Designing a minibinder against HigA

The target is the bacterial addiction module antidote protein HigA: MQMMAVHPGRILKRELTARSLSANQLALSLRLPSGRITDILNEKRGISPDTALRLARYFGNTARFWLDLQTAYELALAERENGARIAEEVKPSEAA

The starting binder has 71 residues: MTLEEKIEEAEKMIRAKLIEVTGGKPSEEDIAQFESNLAAFRKFVLNNRKQFEDYSATELALFFIALTGLN

Co-folded model of the target and the binder:
Amino acid sequence: MQMMAVHPGRILKRELTARSLSANQLALSLRLPSGRITDILNEKRGISPDTALRLARYFGNTARFWLDLQTAYELALAERENGARIAEEVKPSEAA
Amino acid sequence: MTLEEKIEEAEKMIRAKLIEVTGGKPSEEDIAQFESNLAAFRKFVLNNRKQFEDYSATELALFFIALTGLN
Repeated sequence: MQMMAVHPGRILKRELTARSLSANQLALSLRLPSGRITDILNEKRGISPDTALRLARYFGNTARFWLDLQTAYELALAERENGARIAEEVKPSEAA
Repeated sequence: MTLEEKIEEAEKMIRAKLIEVTGGKPSEEDIAQFESNLAAFRKFVLNNRKQFEDYSATELALFFIALTGLN
């Protein structure tokens, strides 16, 4: 399966659109600054554990889901940008 | 619901998304890539049950969309 570097903000934007919620309405419900939510939706800020916990409580799902989205994004981006260099610089352990 | 049943429900949601983003007319290339990604996703989720056991079907569908970029 080919992984893409899709920022979790795109998933959050989809959820807001499906519920007809604005960024400001979400921020108020999460007790967070609206700028933080807007930055996530515009893919300028990642989802921290604190934000993931608030989202999970609000939407009725798990913080694990939101953090898994963030981790998948970060890993995909790092692989695309640094993967070849890492493979050249770091050799597998012989202990295995 | 078992993880297998949740995957099946997620697949229905994902297929509906494919129809939506292709305007009801997915090309043969779109379908082939989609089916390849879906098969790989099912295998990945079943090989990582502890990570995904508590996901809902909707969350599995959203995770697939995020991983593949299905718009």

All structures and binding outcomes here are computational predictions, and none has been measured.

The edit A40W enlarges the binder's Ala40, which sits in helix 2 against the target's Met1. True or false: relative to the starting design, A40W would favor binding. False; predicted binding is about the same, so the starting design remains the incumbent, the best so far. Trp40 still touches Met1, while the binder's Thr68 gains contact with that residue and its Phe41 loses it. The extra bulk seems only to trade one contact for another.

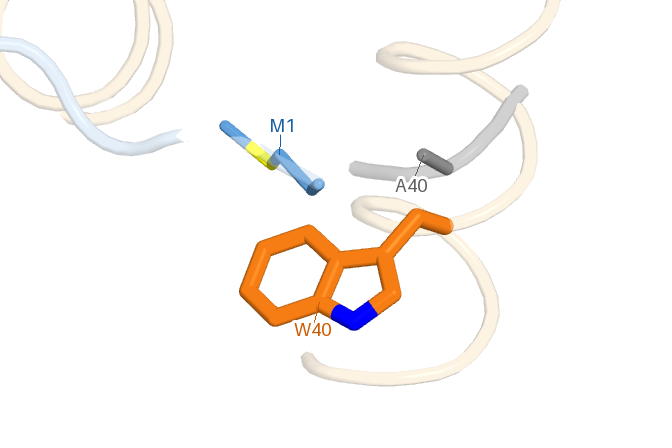
A40W beside the target's Met1, with the old side chain gray, the new one orange and target residues blue. In every panel, a dashed line is a polar contact in that particular model; only those that persist from model to model count as bonds in the text.

A40Q puts a polar side chain at the same spot beside the target's Met1. Good idea or bad idea for binding? Neither, really: predicted binding holds steady, and Ala40 stays. Gln40 adds a hydrogen bond to the backbone of Met1, but the binder's Glu59 and Leu62 lose packing with the target's Asn61 and Arg14, respectively, which may cancel the gain.

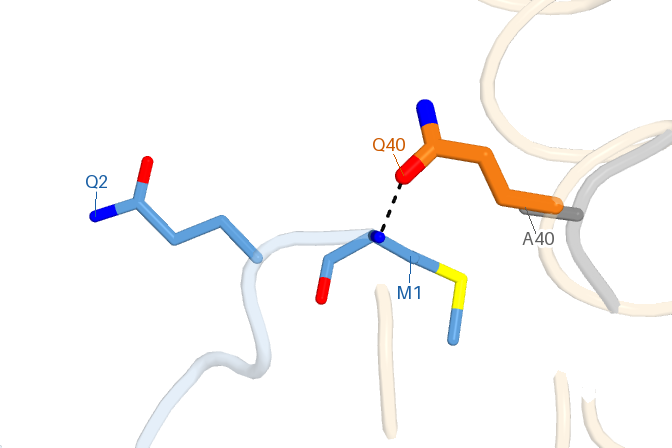
A40Q with the target's Met1 and Gln2.

In helix 4, the binder's Glu59 hydrogen-bonds to the target's Asn61 and lies against both it and Phe65. Is E59S harmful or helpful? Helpful, according to the prediction, and this mutant becomes the incumbent. Ser59 keeps only the Phe65 contact. Fitting a long, charged side chain here may cost more than its hydrogen bond repays.

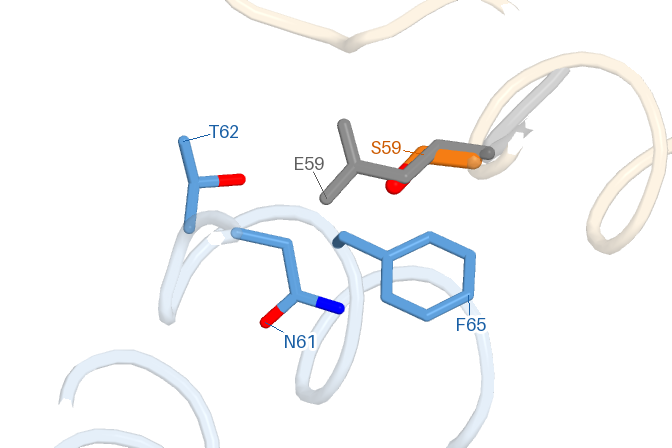
E59S with the target's Asn61, Thr62 and Phe65.

Next door, the binder's Thr58 has no consistent contact with the target. Would you expect T58R to help this binder engage HigA? Yes, it is predicted to help, and the incumbent now carries T58R+E59S. Arg58 forms a salt bridge with the target's Glu15. That attraction apparently outweighs both the nearby positive charge of the target's Arg19 and a lost contact between binder Leu62 and target Arg14.

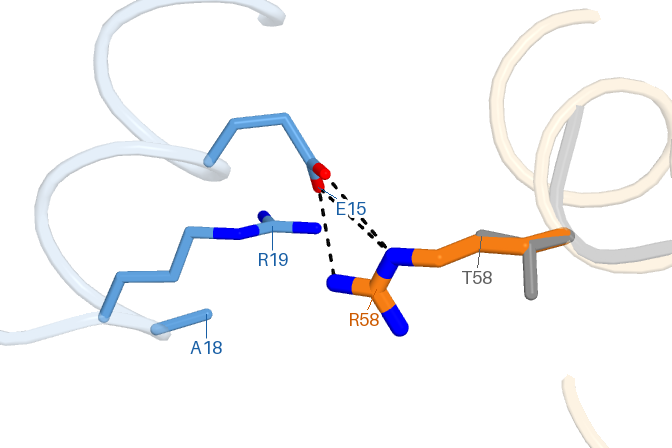
T58R with the target's Glu15, Ala18 and Arg19.

R58E reverses the charge of the residue now paired with the target's Glu15. Would this mutant be a stronger or a weaker candidate? Weaker, the modelling suggests, so Arg58 stays. Binder Leu62 regains its contact with target Arg14, but Glu58 puts a negative charge near Glu15, probably turning attraction into repulsion.

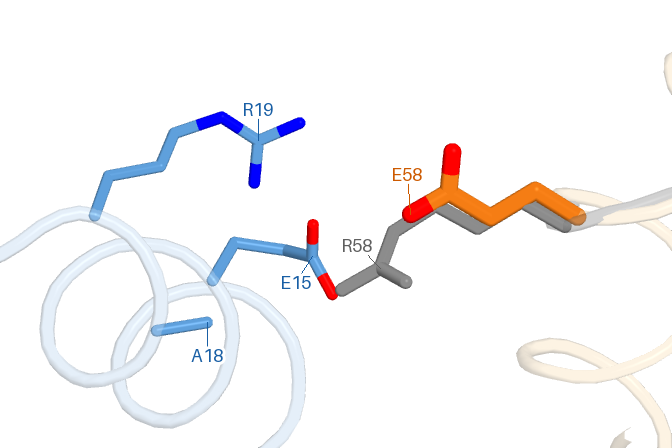
R58E with the target's Glu15, Ala18 and Arg19.

The binder ends in a loop, where Asn71 only grazes the target's Arg10. Is the N71W mutant worth pursuing? Not for binding, which is computed to be essentially unchanged, so the edit is dropped. Trp71 spreads across the target's Val6, Arg10, Ile11 and Arg14, while binder Lys17 loses its packing against Arg14. Touching more of the target does not necessarily improve a design.

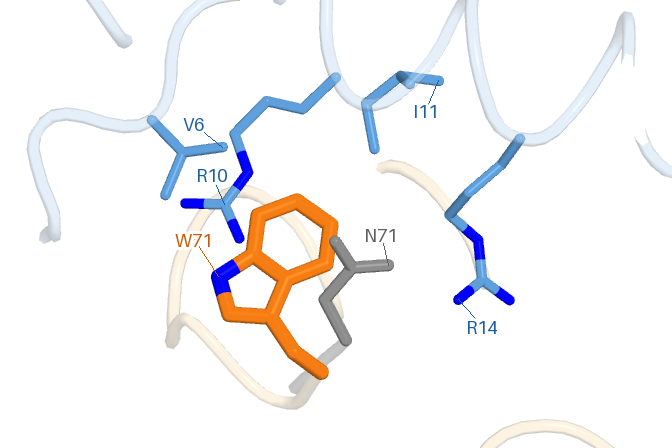
N71W with the target's Val6, Arg10, Ile11 and Arg14.

In helix 3, the binder's Gln51 rests against the target's Arg64 and Asp68 and hydrogen-bonds to the latter. True or false: relative to the incumbent, Q51L would favor binding. False; it is predicted to disfavor binding sharply. The mutant cannot be placed reliably on the target, so its contacts are unknown. Leucine's side chain cannot donate a hydrogen bond to Asp68, a plausible reason for the loss.

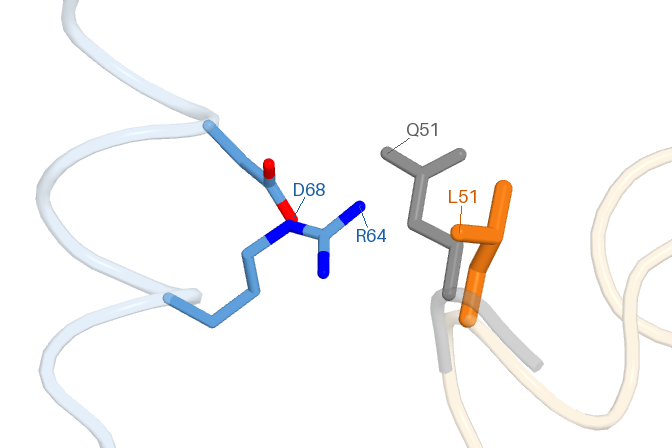
Q51L with the target's Arg64 and Asp68.

S59F puts an aromatic ring where the binder's small Ser59 meets the target's Phe65. Good idea or bad idea? Bad idea; predicted binding drops steeply. Phe59 touches the target's Asn61 and Phe65, but binder Tyr55 and Lys17 lose packing with target Asp68 and Arg14, respectively. The ring may be too large, nudging other parts of the interface apart.

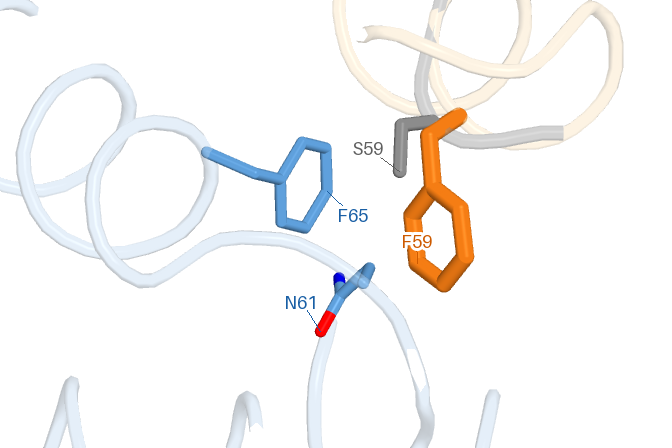
S59F with the target's Asn61 and Phe65.

The binder's Tyr55, in the loop before helix 4, nestles among the target's Arg64, Phe65 and Asp68 and hydrogen-bonds to Asp68. Is Y55W harmful or helpful? Very harmful to predicted binding. No trustworthy bound arrangement emerges, so the explanation rests on chemistry: tryptophan is aromatic too, but it is bulkier and lacks the hydroxyl that probably anchors tyrosine to Asp68.

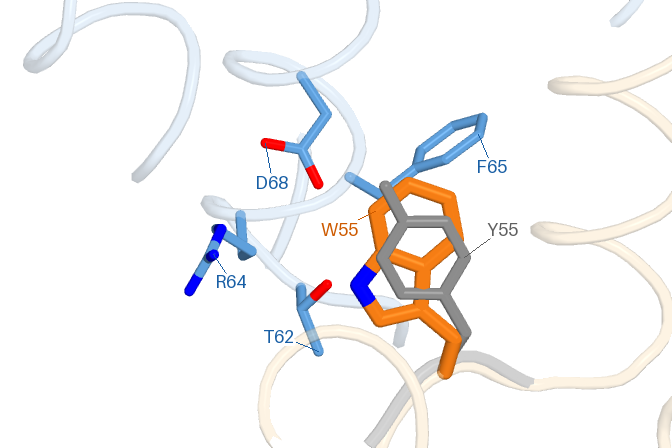
Y55W laid onto the earlier design's pose, with the target's Thr62, Arg64, Phe65 and Asp68.

Y55Q instead gives up the ring that lies against the target's Phe65, while keeping a group able to hydrogen-bond to Asp68. Would you expect it to help? No, it is expected to hinder engagement greatly, and again the binder's placement is uncertain. Together, the two replacements suggest that this site needs tyrosine's particular combination of ring, reach and hydroxyl.

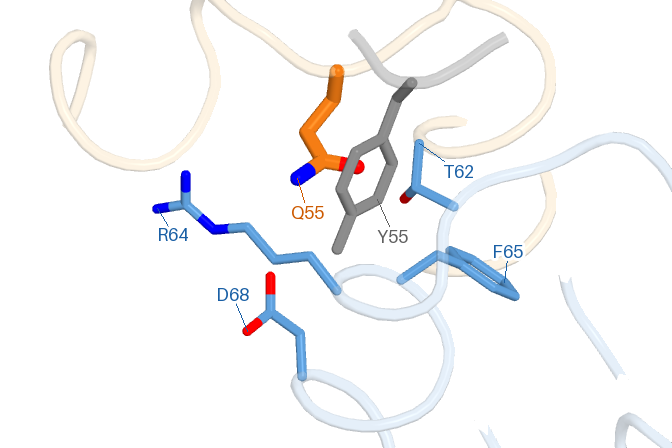
Y55Q with the target's Thr62, Arg64, Phe65 and Asp68.

S59I replaces the binder's serine beside the target's Phe65 with a branched hydrophobic residue. Would this mutant be a stronger or a weaker candidate? Far weaker, by prediction, with no dependable complex to inspect. Since serine also outperforms glutamate and phenylalanine, limited room at position 59 is the simplest inference.

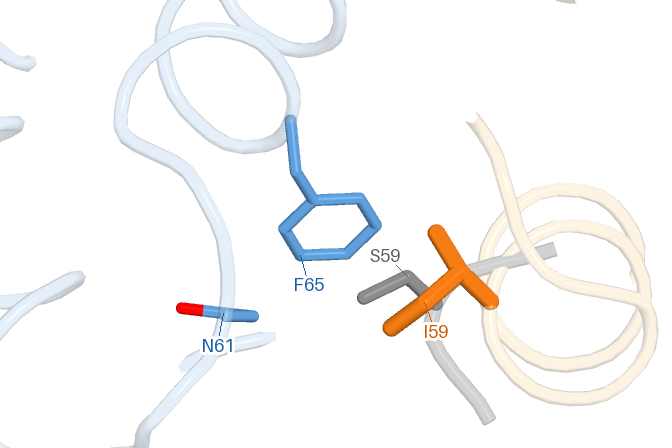
S59I with the target's Asn61 and Phe65.

Back in helix 2, the binder's Phe41 leans on the target's Met1. Is the F41E mutant worth pursuing? No, it is predicted to bind worse. Glu41 makes no lasting contact, and the binder's Lys17, Ala40 and Phe63 lose packing with the target's Arg14, Met1 and Leu69, respectively. A charged group is a poor partner for methionine, and the ring may also have braced the binder's helices.

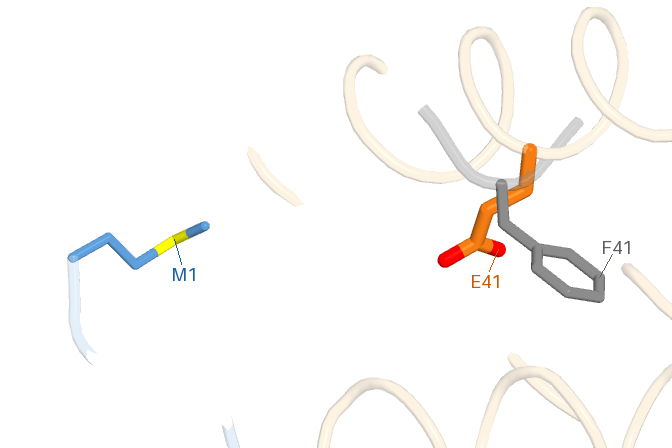
F41E with the target's Met1.

In helix 4, the binder's Ala66 touches the target's Ile11 and shares a backbone-to-backbone hydrogen bond with its Val6. True or false: A66F would favor binding. False; it would disfavor binding, as modelled. Phe66 reaches the target's Val6, Pro8, Ile11 and Leu69, but the backbone bond disappears. Binder Leu67 also loses its contact with target Met3 and its backbone bond to Met4, suggesting that the ring displaces the target's N-terminal segment.

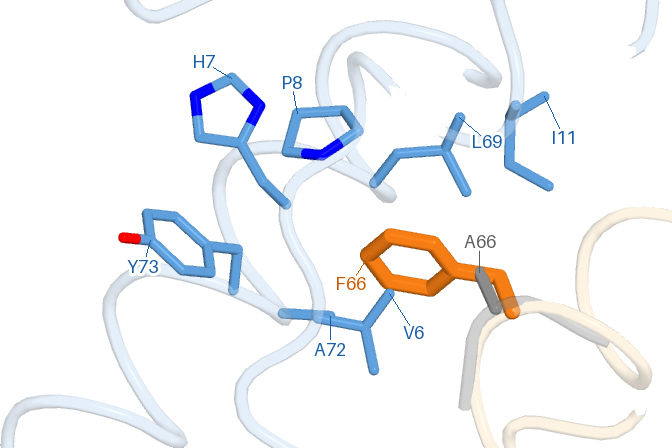
A66F with target residues including Val6, Pro8, Ile11 and Leu69.

A66T is a much smaller enlargement of that alanine beside the target's Val6 and Ile11. Good idea or bad idea? Bad idea; computed binding falls a long way. Thr66 touches the target's Val6, Ile11 and Leu69, again without the backbone bond. The contacts do not explain why threonine fares worse than phenylalanine. Perhaps its branching strains the helix, or its hydroxyl suits this nonpolar patch poorly.

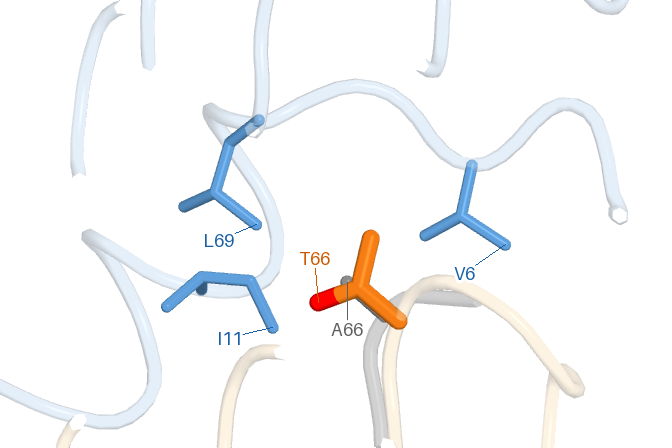
A66T with the target's Val6, Ile11 and Leu69.

Q51E keeps the shape of the binder's Gln51, which contacts the target's Arg64 and hydrogen-bonds to Asp68, but makes it acidic. Is that harmful or helpful? Very harmful, the prediction says. Glu51 merely brushes Arg64, and binder Tyr55 loses its packing against Asp68. Like leucine, glutamate lacks a side-chain donor for Asp68, and its charge probably repels that residue as well.

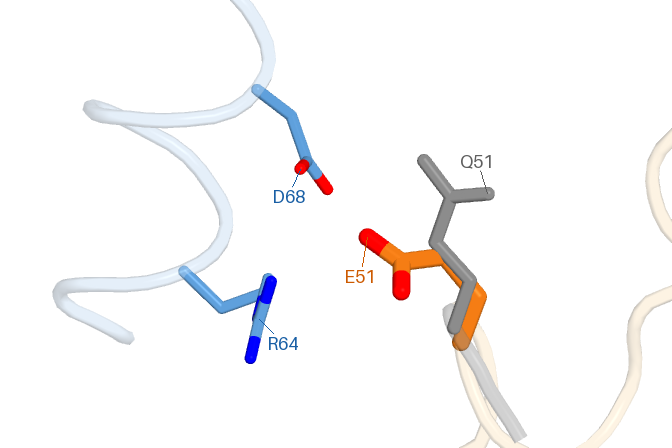
Q51E with the target's Arg64 and Asp68.

The binder's Arg58 pairs with the target's Glu15 but also lies near its positive Arg19. Would you expect the neutral replacement R58S to help? No, it is predicted to hinder engagement. Ser58 has no stable contact with the target. With threonine, glutamate and serine all trailing arginine, the salt bridge looks like the reason to keep Arg58.

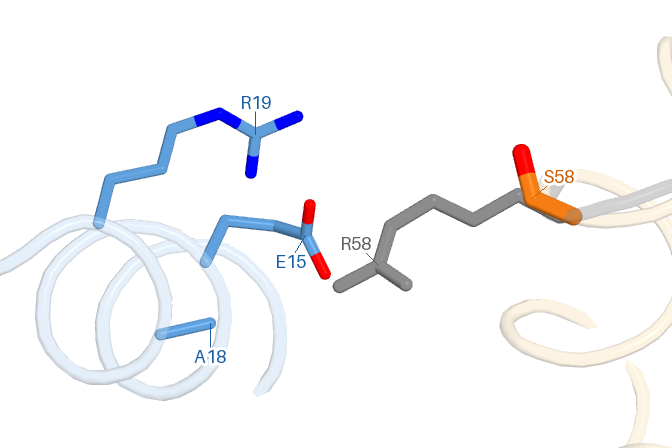
R58S with the target's Glu15, Ala18 and Arg19.

In helix 4, the binder's Leu62 fits against the target's Ile11, Glu15 and Phe65. Would L62V make a stronger or a weaker candidate? Weaker, it seems from the modelling. Val62 retains Ile11 and Phe65 but no longer reaches Glu15, and binder Lys17 loses packing with target Arg14. The shorter side chain probably fills the space less well.

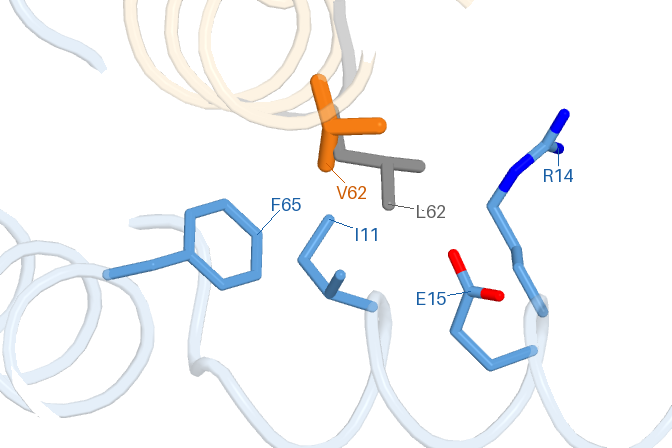
L62V with the target's Ile11, Arg14, Glu15 and Phe65.

In helix 1, the binder's Lys17 lies against the target's Arg14, which is also positive. Is the K17E mutant worth pursuing? Yes, it is predicted to bind better, and the edit joins the incumbent. Glu17 forms a salt bridge with Arg14, so the gain likely comes from replacing repulsion with attraction.

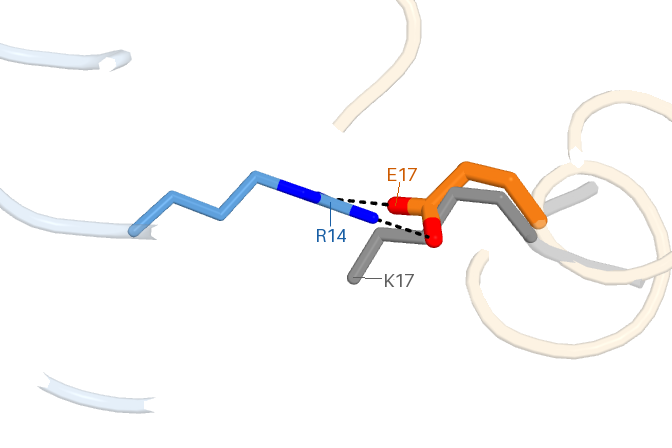
K17E with the target's Arg14.

The binder's Ile65, in helix 4, makes only glancing contact with the target's Arg14. True or false: relative to the incumbent, I65Y would favor binding. False; it is predicted to disfavor binding, so Ile65 stays. Tyr65 settles against Arg14, as does the binder's Leu62. These added contacts do not explain the decline.

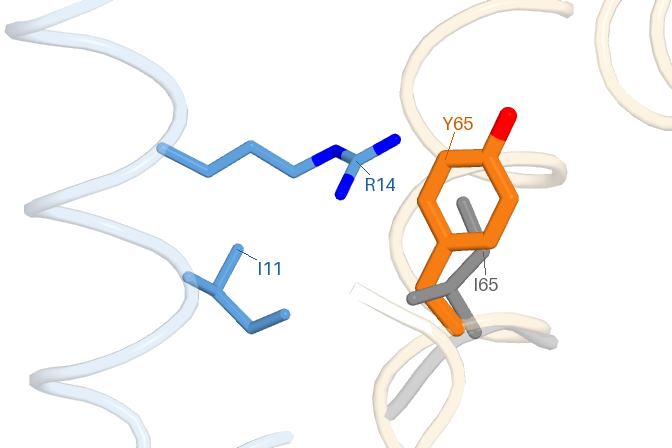
I65Y with the target's Ile11 and Arg14.

The best design overall is K17E+T58R+E59S, which has a confidently modelled interface and is predicted to bind far better than the start: MTLEEKIEEAEKMIRAELIEVTGGKPSEEDIAQFESNLAAFRKFVLNNRKQFEDYSARSLALFFIALTGLN

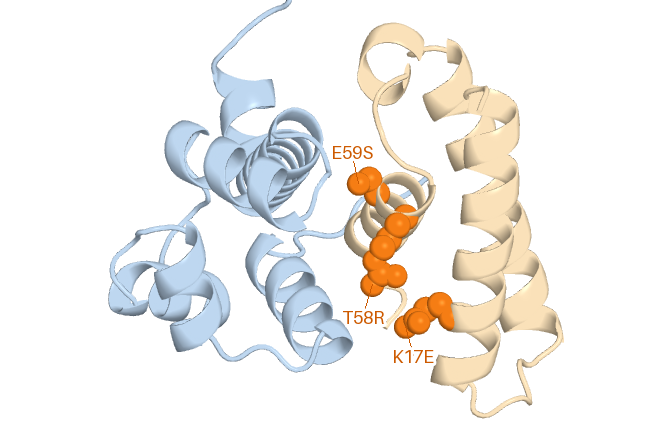
The whole final complex, with the target pale blue, the binder pale orange and the side chains changed by K17E+T58R+E59S as orange spheres.

What does HigA want from a binder? The predictions favor hydrogen-bond donors facing the target's Asp68, supplied by binder Gln51 and Tyr55, where every replacement tried is very costly. They also favor charges matched locally, with an acid at binder position 17 for the target's Arg14 and arginine at 58 for the neighboring Glu15.

The modelled nonpolar contacts run from binder Leu62 to target Ile11 and Phe65, from binder Phe63 to target Leu69 and Ala72, and from binder Phe41 to target Met1. Binder Leu67 touches target Met3 and shares a backbone hydrogen bond with Met4, although neither it nor Phe63 is tested by an edit.

The predictions prefer small residues elsewhere in helix 4: serine at 59, facing the target's Phe65, and alanine at 66, facing its Ile11. They argue against bulk or branching at those two positions, against like charges facing each other, and against shortening binder Leu62, making position 41 acidic or putting tyrosine at 65. The larger side chains tried at binder positions 40 and 71 bring no predicted benefit.